# Nanobody mutations at a helical surface of SecD

Target, from the bacterial preprotein translocase subunit SecD: MQPQDILPDHQNDVVANGLTVRKGSVGAFLASVRDWQDPAGSPASRAAAEADLRALLPGLHALGLFRILRAREPALQHLIDGAR

Starting nanobody: ELQLVESGGGLVQAGGSLTVSCAASGFTFSSYSMGWSRQAPGKERELVAYISITGTTAYEDTVKGRFTISRDNAKNTLYLQMNSLKPEDTAMYYCARKRLGARNFDYWGQGTQVTVSG

Computed backbone of the complex, before any changes:
């Protein structure tokens, strides 16, 4: 199975369990985690990254990502679990 | 044409209130997280308020409880209500958009000046 079999190159989203999930949502989640945890960031920028994480999580749960994977860091896993 | 146009800035006395607005066009407004940043003379631009595509907000510590960000997706408009204004809030206020999960804002308005005297 190739990535384009899941989401064709000209499509920007898929529907999972009634939720629209945008192309690149896993990558966006990973980038937002890095920003959320960046000690060089301002408190406001880390809070903004957390807001984005919370916006992404319903779609990632709908895709089934967290049925297979867990975060290594307890604080992140707690945030993931709270958004189910 | 992609545009972010800020308005509502002006001169206000310390302790006063002001609402600034940002009219968005040329893109799907509801698909972007939005923010207000400010830049005072001789200072770096700083994020002061943020709102995600789902309405979750974040604020810089010195504006918490005084500033409120909101969005109206039907009118493609972002708002910043500023209460209890202080002289140190004097700055150019910029509206910006961010693709969900991006590291950086990818488009900025021209800004609206807020000047707090007294």
């Amino acid at each position: 199975m190739q990535p384009q079999d899941i989401l064709p190159d000209h499509q920007n989203d898929v529907v999972a369990n009634g939720l629209t999930v945008r192309k690149g949502s896993v990558g966006a989640f990973l980038a937002s985690v890095r920003d959320w945890q960046d000690p060089a960031g301002s408190p406001a920028s880390r809070a903004a990254a957390e807001a984005d994480l919370r916006a992404l999580l319903p779609g990632l749960h709908a895709l089934g990502l967290f049925r297979i994977l867990r975060a290594r860091e307890p604080a992140l896993q707690h945030l993931i679990d709270g958004a189910r | 044409e992609l545009q972010l146009v800020e308005s509502g800035g002006g001169l206000v006395q310390a302790g006063g209130s002001l609402t600034v607005s940002c009219a968005a066009s040329g893109f799907t407004f509801s698909s972007y997280s939005m923010g207000w940043s400010r830049q005072a003379p001789g200072k770096e631009r700083e994020l002061v308020a943020y709102i995600s595509i789902t309405g979750t907000t974040a604020y810089e510590d010195t504006v918490k409880g005084r500033f409120t960000i909101s969005r109206d997706n039907a009118k493609n408009t972002l708002y910043l209500q500023m209460n209890s204004l202080k002289p140190e809030d004097t700055a150019m206020y910029y509206c910006a958009r961010k693709r969900l999960g991006a590291r950086n804002f990818d488009y900025w308005g021209q800004g609206t000046q807020v000047t707090v005297s007294g």

The site is mostly helical. Target Ala44, Ala47, Ala48, Ala51, Ala55 and Leu56 form a nonpolar surface beside the acidic Asp52, and another helical stretch carries Asp35.

In the starting model, binder Ser33 and Tyr50 hydrogen-bond to target Asp52, and binder Lys98 forms a salt bridge with it. The nanobody's CDR2 loop and nearby framework rest on the alanines, while its CDR3 reaches target Leu56 and Asp35. Residues are numbered sequentially along each chain, without an antibody numbering scheme.

Every structure and outcome here reflects a prediction model's view of the interface, and none is a laboratory measurement. Each trial is compared with the baseline, meaning the best design up to that point.

## Small side chains facing the helices

Trial 1. What does Gly101→Ala do in the binder's CDR3?

Result: The predicted effect is negative. Glycine grazes target Ala28, Ala31, Ser32 and Asp52, and the alanine variant cannot be placed reliably. There may be little room for a side chain, or the loop may need glycine's backbone freedom.

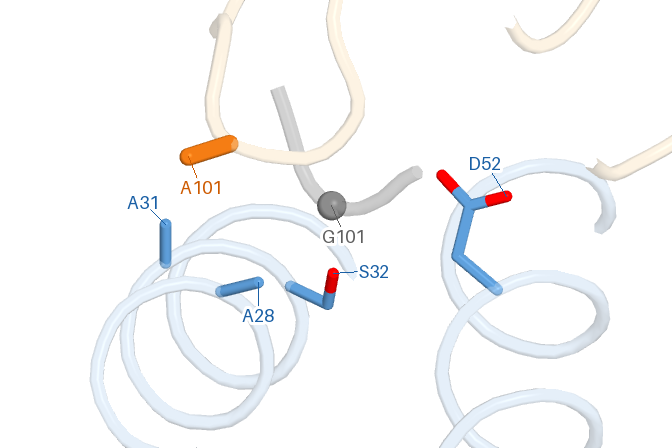
Gly101→Ala, with the old residue in gray, the new one in orange, and target Ala28, Ala31, Ser32 and Asp52 in blue. Here and below, any dashes link polar atoms that lie close in one sampled model; a bond that most other predictions lack is treated as absent in the text.

Trial 2. How does Ser52→Tyr fare in the binder's CDR2?

Result: It brings a large predicted loss. Serine sits against target Ala51, whereas the tyrosine variant has no dependable docking arrangement. A bulky ring probably cannot fit so close to the helix.

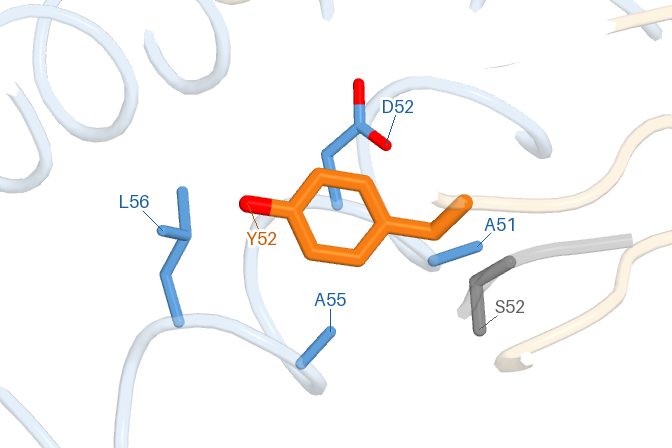
Binder Ser52→Tyr beside target Ala51, Asp52, Ala55 and Leu56.

Trial 3. Does Thr56→Ser, also in CDR2, make a difference?

Result: The modelled interaction is essentially unchanged. Both side chains touch target Ala51, suggesting that threonine's extra methyl group contributes little. The baseline keeps threonine.

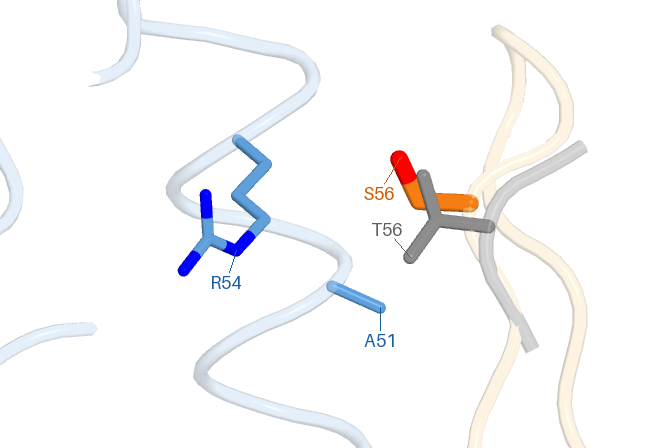
Binder Thr56→Ser with target Ala51 and Arg54.

## Around target Asp52

Trial 4. What happens with Tyr50→Lys in CDR2?

Result: The modelled interaction gets much weaker. Tyrosine lies against target Ala48, Ala51 and Asp52 and hydrogen-bonds to the aspartate. Lysine could in principle pair with that acid, but the variant's placement is uncertain. A flexible, charged chain seems a poor substitute for the ring.

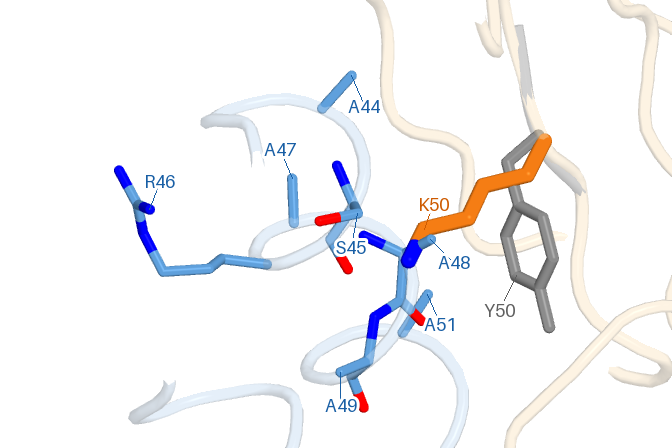
Binder Tyr50→Lys, overlaid on the baseline pose, near target Ala44, Ala47, Ala48 and Ala51.

Trial 5. What is the effect of Ser33→Asn in CDR1?

Result: The mutation is predicted to destabilize the complex. Serine hydrogen-bonds to target Asp52, and no trustworthy contacts can be assigned to asparagine. Its amide can also donate hydrogen bonds, but may reach too far for this geometry.

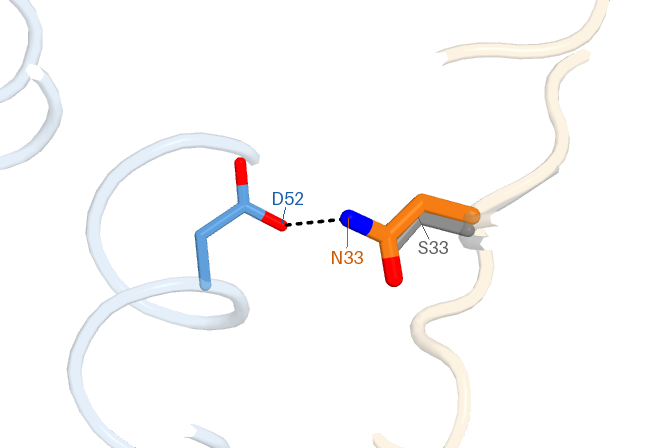
Binder Ser33→Asn next to target Asp52.

Trial 6. How does the binder respond to Tyr50→Leu?

Result: The predicted effect is strongly negative. Tyrosine's contacts with target Ala48, Ala51 and Asp52 give way to a poorly defined complex. Leucine is nonpolar but has neither a flat ring nor a hydroxyl, so hydrophobicity alone appears insufficient.

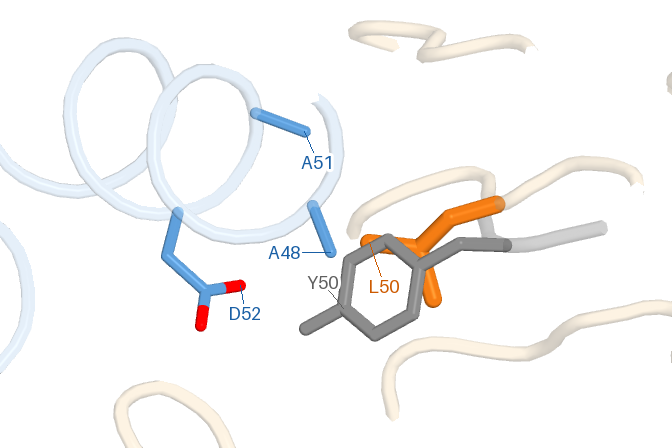
Binder Tyr50→Leu facing target Ala48, Ala51 and Asp52.

## CDR2 along the alanine-rich surface

Trial 7. What follows from Ile53→Met in the binder?

Result: There is a predicted loss. Isoleucine only brushes target Ala55, and the methionine variant is not positioned with confidence. So faint a contact does not explain the outcome.

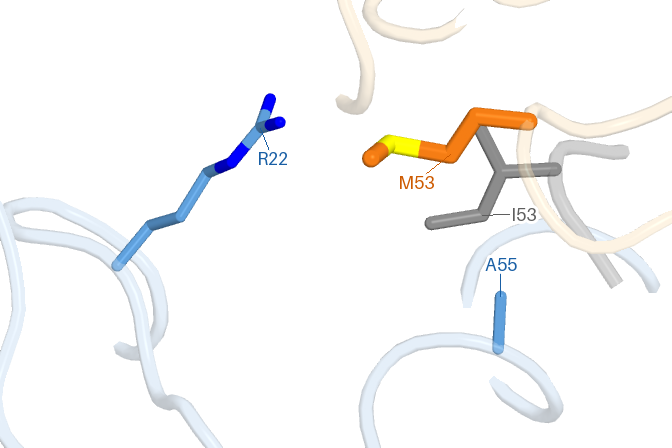
Binder Ile53→Met with target Arg22 and Ala55.

Trial 8. What does binder Ala58→Glu do?

Result: It is predicted to destabilize the complex severely. The original alanine meets target Ala47, and with glutamate no clear arrangement emerges. A likely cause is the larger, charged group pressed against a nonpolar patch that cannot replace its surrounding water.

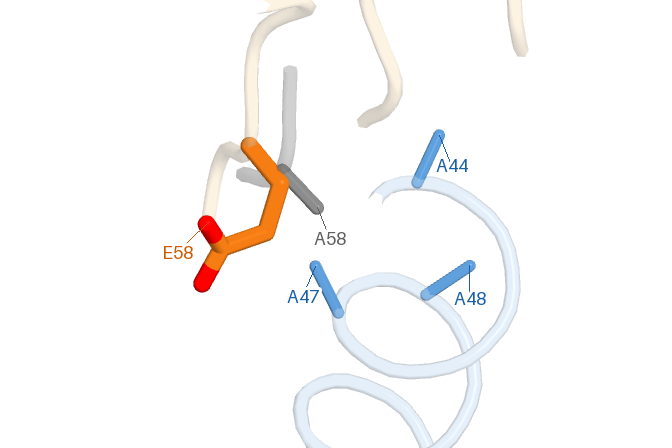
Binder Ala58→Glu near target Ala44, Ala47 and Ala48.

Trial 9. How does binder Ser52→Phe compare with the baseline?

Result: The modelled interaction becomes far weaker. Serine's contact with target Ala51 has no reliable counterpart in the variant. Phenylalanine fares like tyrosine, which points to their shared bulk as the trouble.

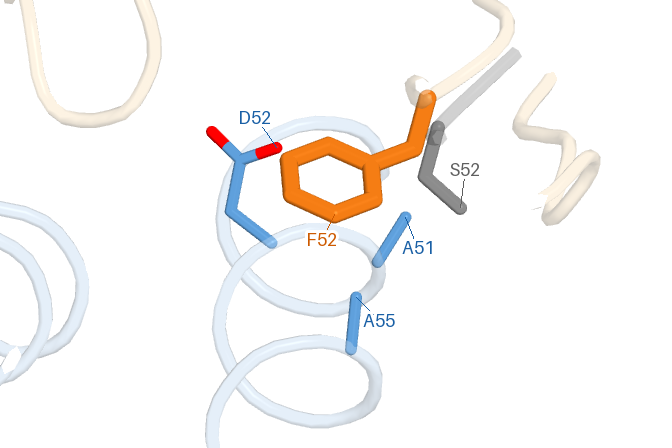
Binder Ser52→Phe beside target Ala51, Asp52 and Ala55.

Trial 10. What comes of binder Tyr50→Ser?

Result: A large predicted loss follows, and the docking is uncertain. Serine keeps a hydroxyl, but is probably too short to reach target Asp52 or cover Ala48 and Ala51 as tyrosine does.

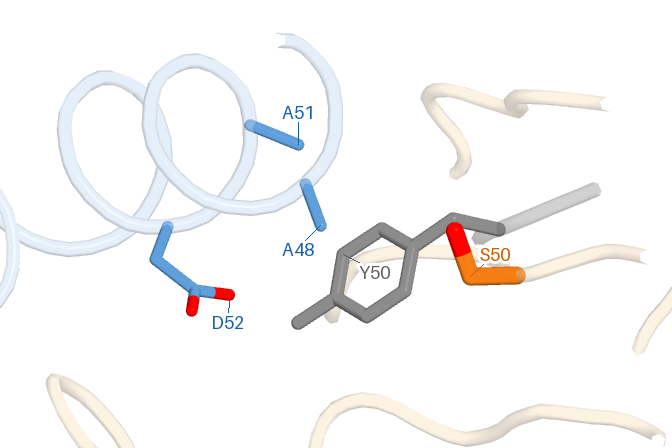
Binder Tyr50→Ser with target Ala48, Ala51 and Asp52.

## Across CDR3 and CDR2

Trial 11. What does Ala102→Leu change in CDR3?

Result: The modelled interaction gets weaker. Alanine makes only glancing contact with target Asp35, and the leucine variant has no settled position. The contacts leave the cause unclear.

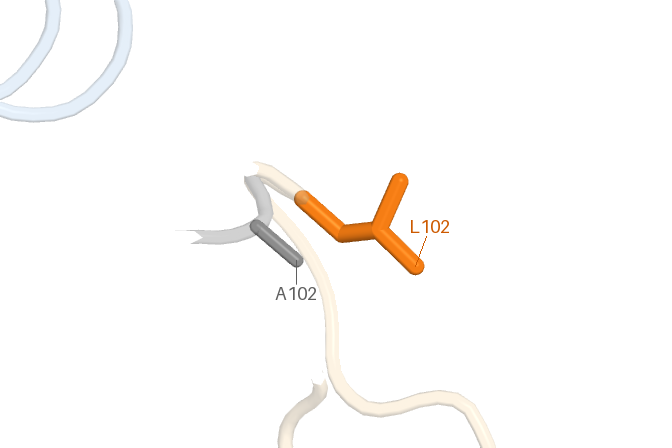
Binder Ala102→Leu, with no target residue close enough to be drawn.

Trial 12. How does binder Gly101→Phe fare?

Result: The predicted effect is strongly negative. Glycine lies just within reach of target Ala28, Ala31, Ser32 and Asp52, while phenylalanine yields no credible placement. The loss exceeds that with alanine, consistent with a cramped spot where larger groups cost more.

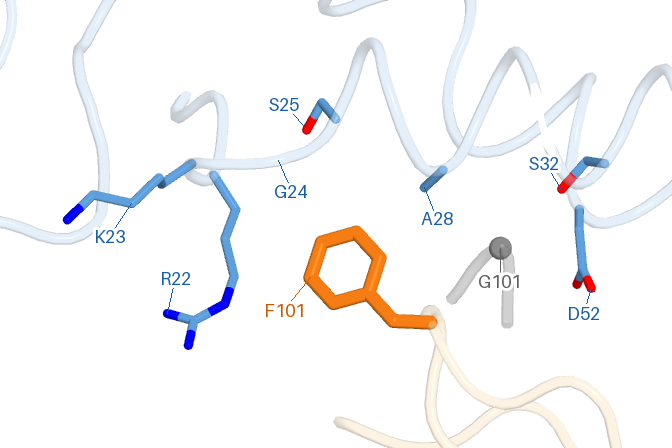
Binder Gly101→Phe among target Arg22, Gly24, Ala28, Ser32 and Asp52.

Trial 13. What is the effect of binder Ser52→Lys?

Result: It is predicted to destabilize the complex greatly. Serine rests on target Ala51, but lysine's partners cannot be established. Two rings and a flexible, charged chain all fare badly here, suggesting a limit on size.

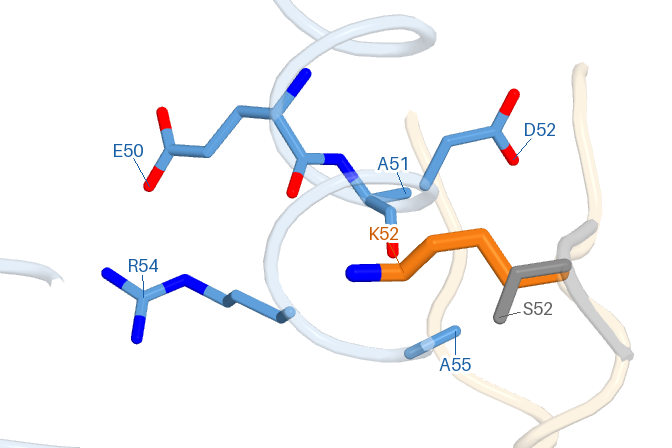
Binder Ser52→Lys, overlaid on the baseline pose, with target Glu50, Ala51, Asp52, Arg54 and Ala55.

Trial 14. What happens with binder Ala102→Ser?

Result: The predicted loss is large, and the complex is poorly defined. Alanine's marginal contact with target Asp35 does not account for this. Since both small, polar serine and larger, nonpolar leucine do worse, alanine may matter to the loop's own shape.

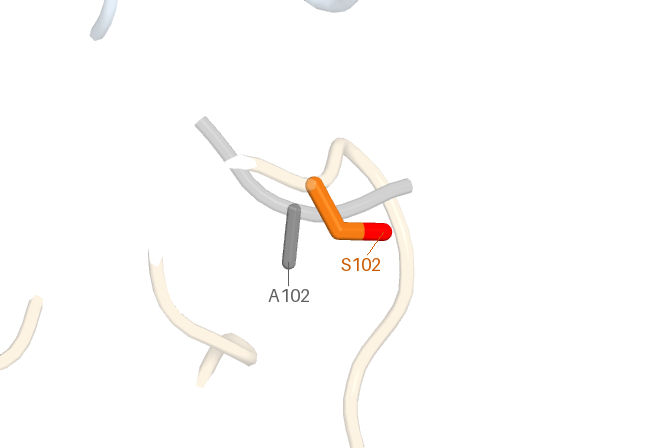
Binder Ala102→Ser, overlaid on the baseline pose, with no target residue near enough to show.

Trial 15. Where does binder Tyr50→Val leave the interaction?

Result: The modelled interaction is much weaker, with no reliable orientation. Short, branched valine presumably cannot span target Ala48, Ala51 and Asp52, and its side chain cannot replace tyrosine's hydrogen bond.

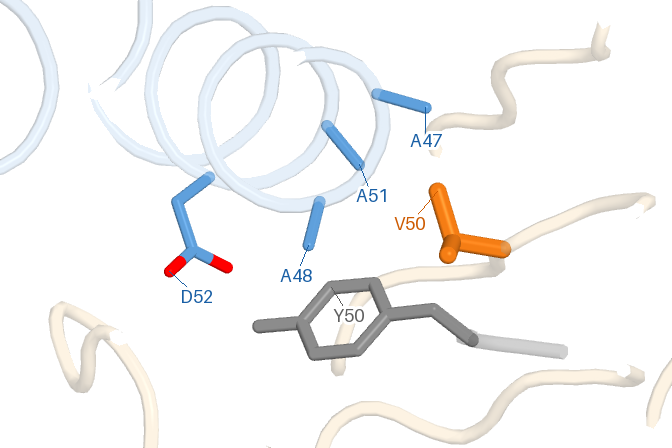
Binder Tyr50→Val near target Ala47, Ala48, Ala51 and Asp52.

Trial 16. What does binder Tyr50→Asn do?

Result: It produces a large predicted loss. Asparagine could donate a hydrogen bond to target Asp52, as tyrosine does, but no dependable model shows one. All five replacements suggest that this position needs broad packing and a well-placed donor together, although none isolates the role of the hydroxyl.

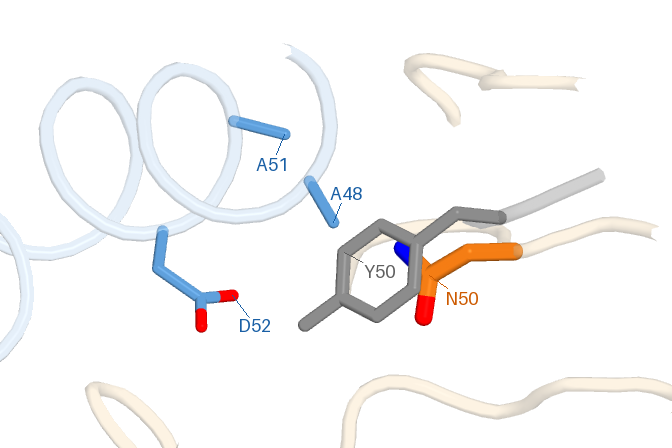
Binder Tyr50→Asn facing target Ala48, Ala51 and Asp52.

## The helix from target Ala51 to Leu56

Trial 17. How does Leu100→Ile fare in CDR3?

Result: The predicted effect is positive, and Ile100 enters the baseline. Both isomers lie against target Asp52 and Leu56, so a change of partners does not explain the gain. Branching nearer the backbone may improve the fit or steady the loop.

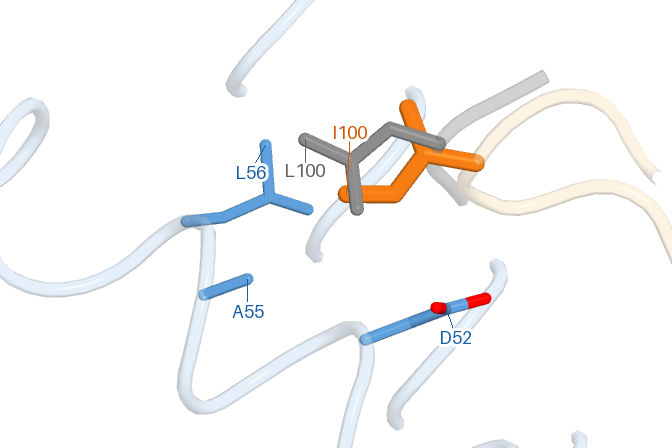
Binder Leu100→Ile with target Asp52, Ala55 and Leu56.

Trial 18. What follows from Lys98→Arg in CDR3?

Result: Against the Ile100 baseline, the predicted loss is large. Lysine forms a salt bridge with target Asp52, whereas the arginine variant cannot be docked with confidence. The charge is the same, so the longer, broader side chain may not fit among the other groups around that acid. Lysine stays.

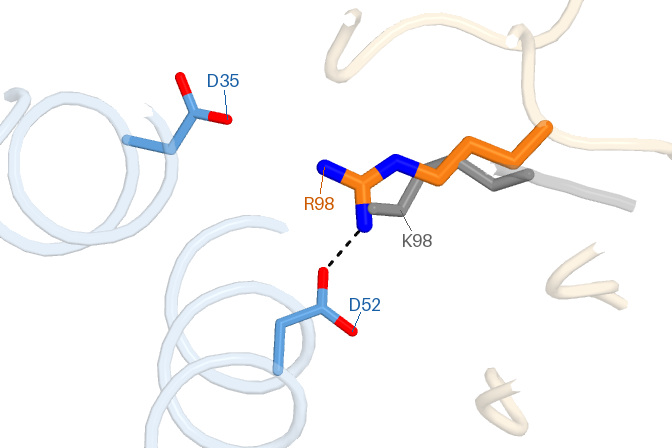
Binder Lys98→Arg with target Asp35 and Asp52.

Trial 19. What does Thr56→Phe do in CDR2?

Result: It is predicted to stabilize the complex, and Phe56 joins Ile100 in the baseline. Threonine touches only target Ala51, while phenylalanine also reaches Arg54 and Ala55. The ring plausibly covers the alanine methyl groups and the nonpolar part of the arginine. That wider packing appears to outweigh the loss of a hydrogen bond from the backbone of binder Gly101 to target Asp52.

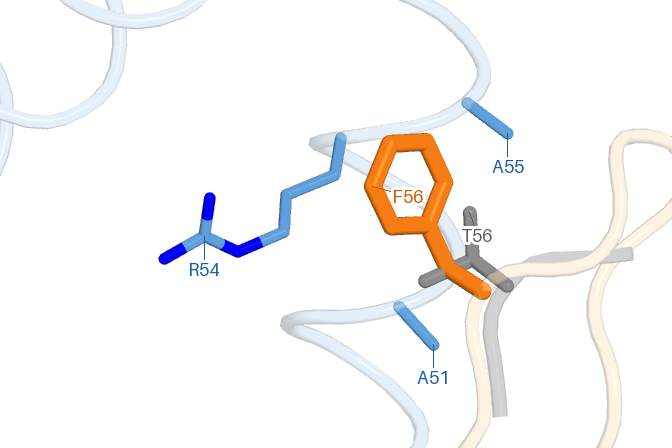
Binder Thr56→Phe beside target Ala51, Arg54 and Ala55.

## The whole interface

The best design in the series carries Thr56→Phe + Leu100→Ile. It shows a large predicted gain over the start, and its interface is modelled with moderate confidence.

Final nanobody: ELQLVESGGGLVQAGGSLTVSCAASGFTFSSYSMGWSRQAPGKERELVAYISITGFTAYEDTVKGRFTISRDNAKNTLYLQMNSLKPEDTAMYYCARKRIGARNFDYWGQGTQVTVSG

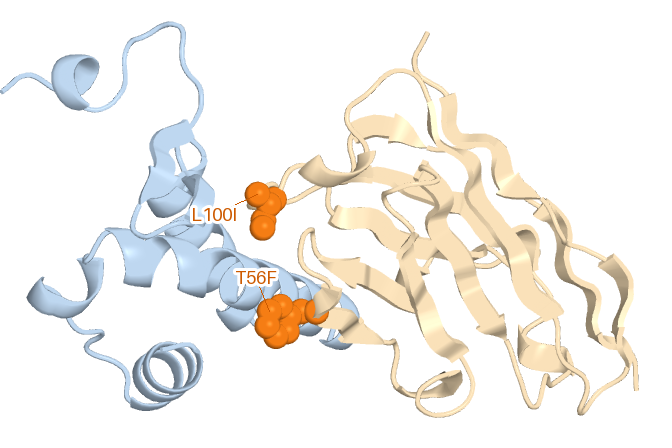
The final complex, with the target in pale blue, the binder in pale orange, and the Thr56→Phe + Leu100→Ile side chains as orange spheres.

The predictions favor a binder that meets target Asp52 with closely fitted polar partners: Ser33 and Tyr50 for hydrogen bonds, and Lys98 for a salt bridge. Keeping only the charge or the ability to hydrogen-bond appears insufficient. In the final model, binder Arg103 also pairs with target Asp35 and Asp38, though no trial tests that position.

Along the nonpolar helix, the preferred size depends on the position. The models favor tyrosine at binder position 50, phenylalanine at 56 and isoleucine at 100, together with the small Ser52 and Ala58, which seem to let the helix come close. Binder Leu47, Thr54 and Glu60 add packing that remains untested.

The predictions argue against nonaromatic replacements for binder Tyr50, bulky side chains at its position 52 and glutamate at 58. They also favor keeping binder Ile53, Gly101 and Ala102, where every mutation tried brings a predicted loss even though these residues make little contact with the target.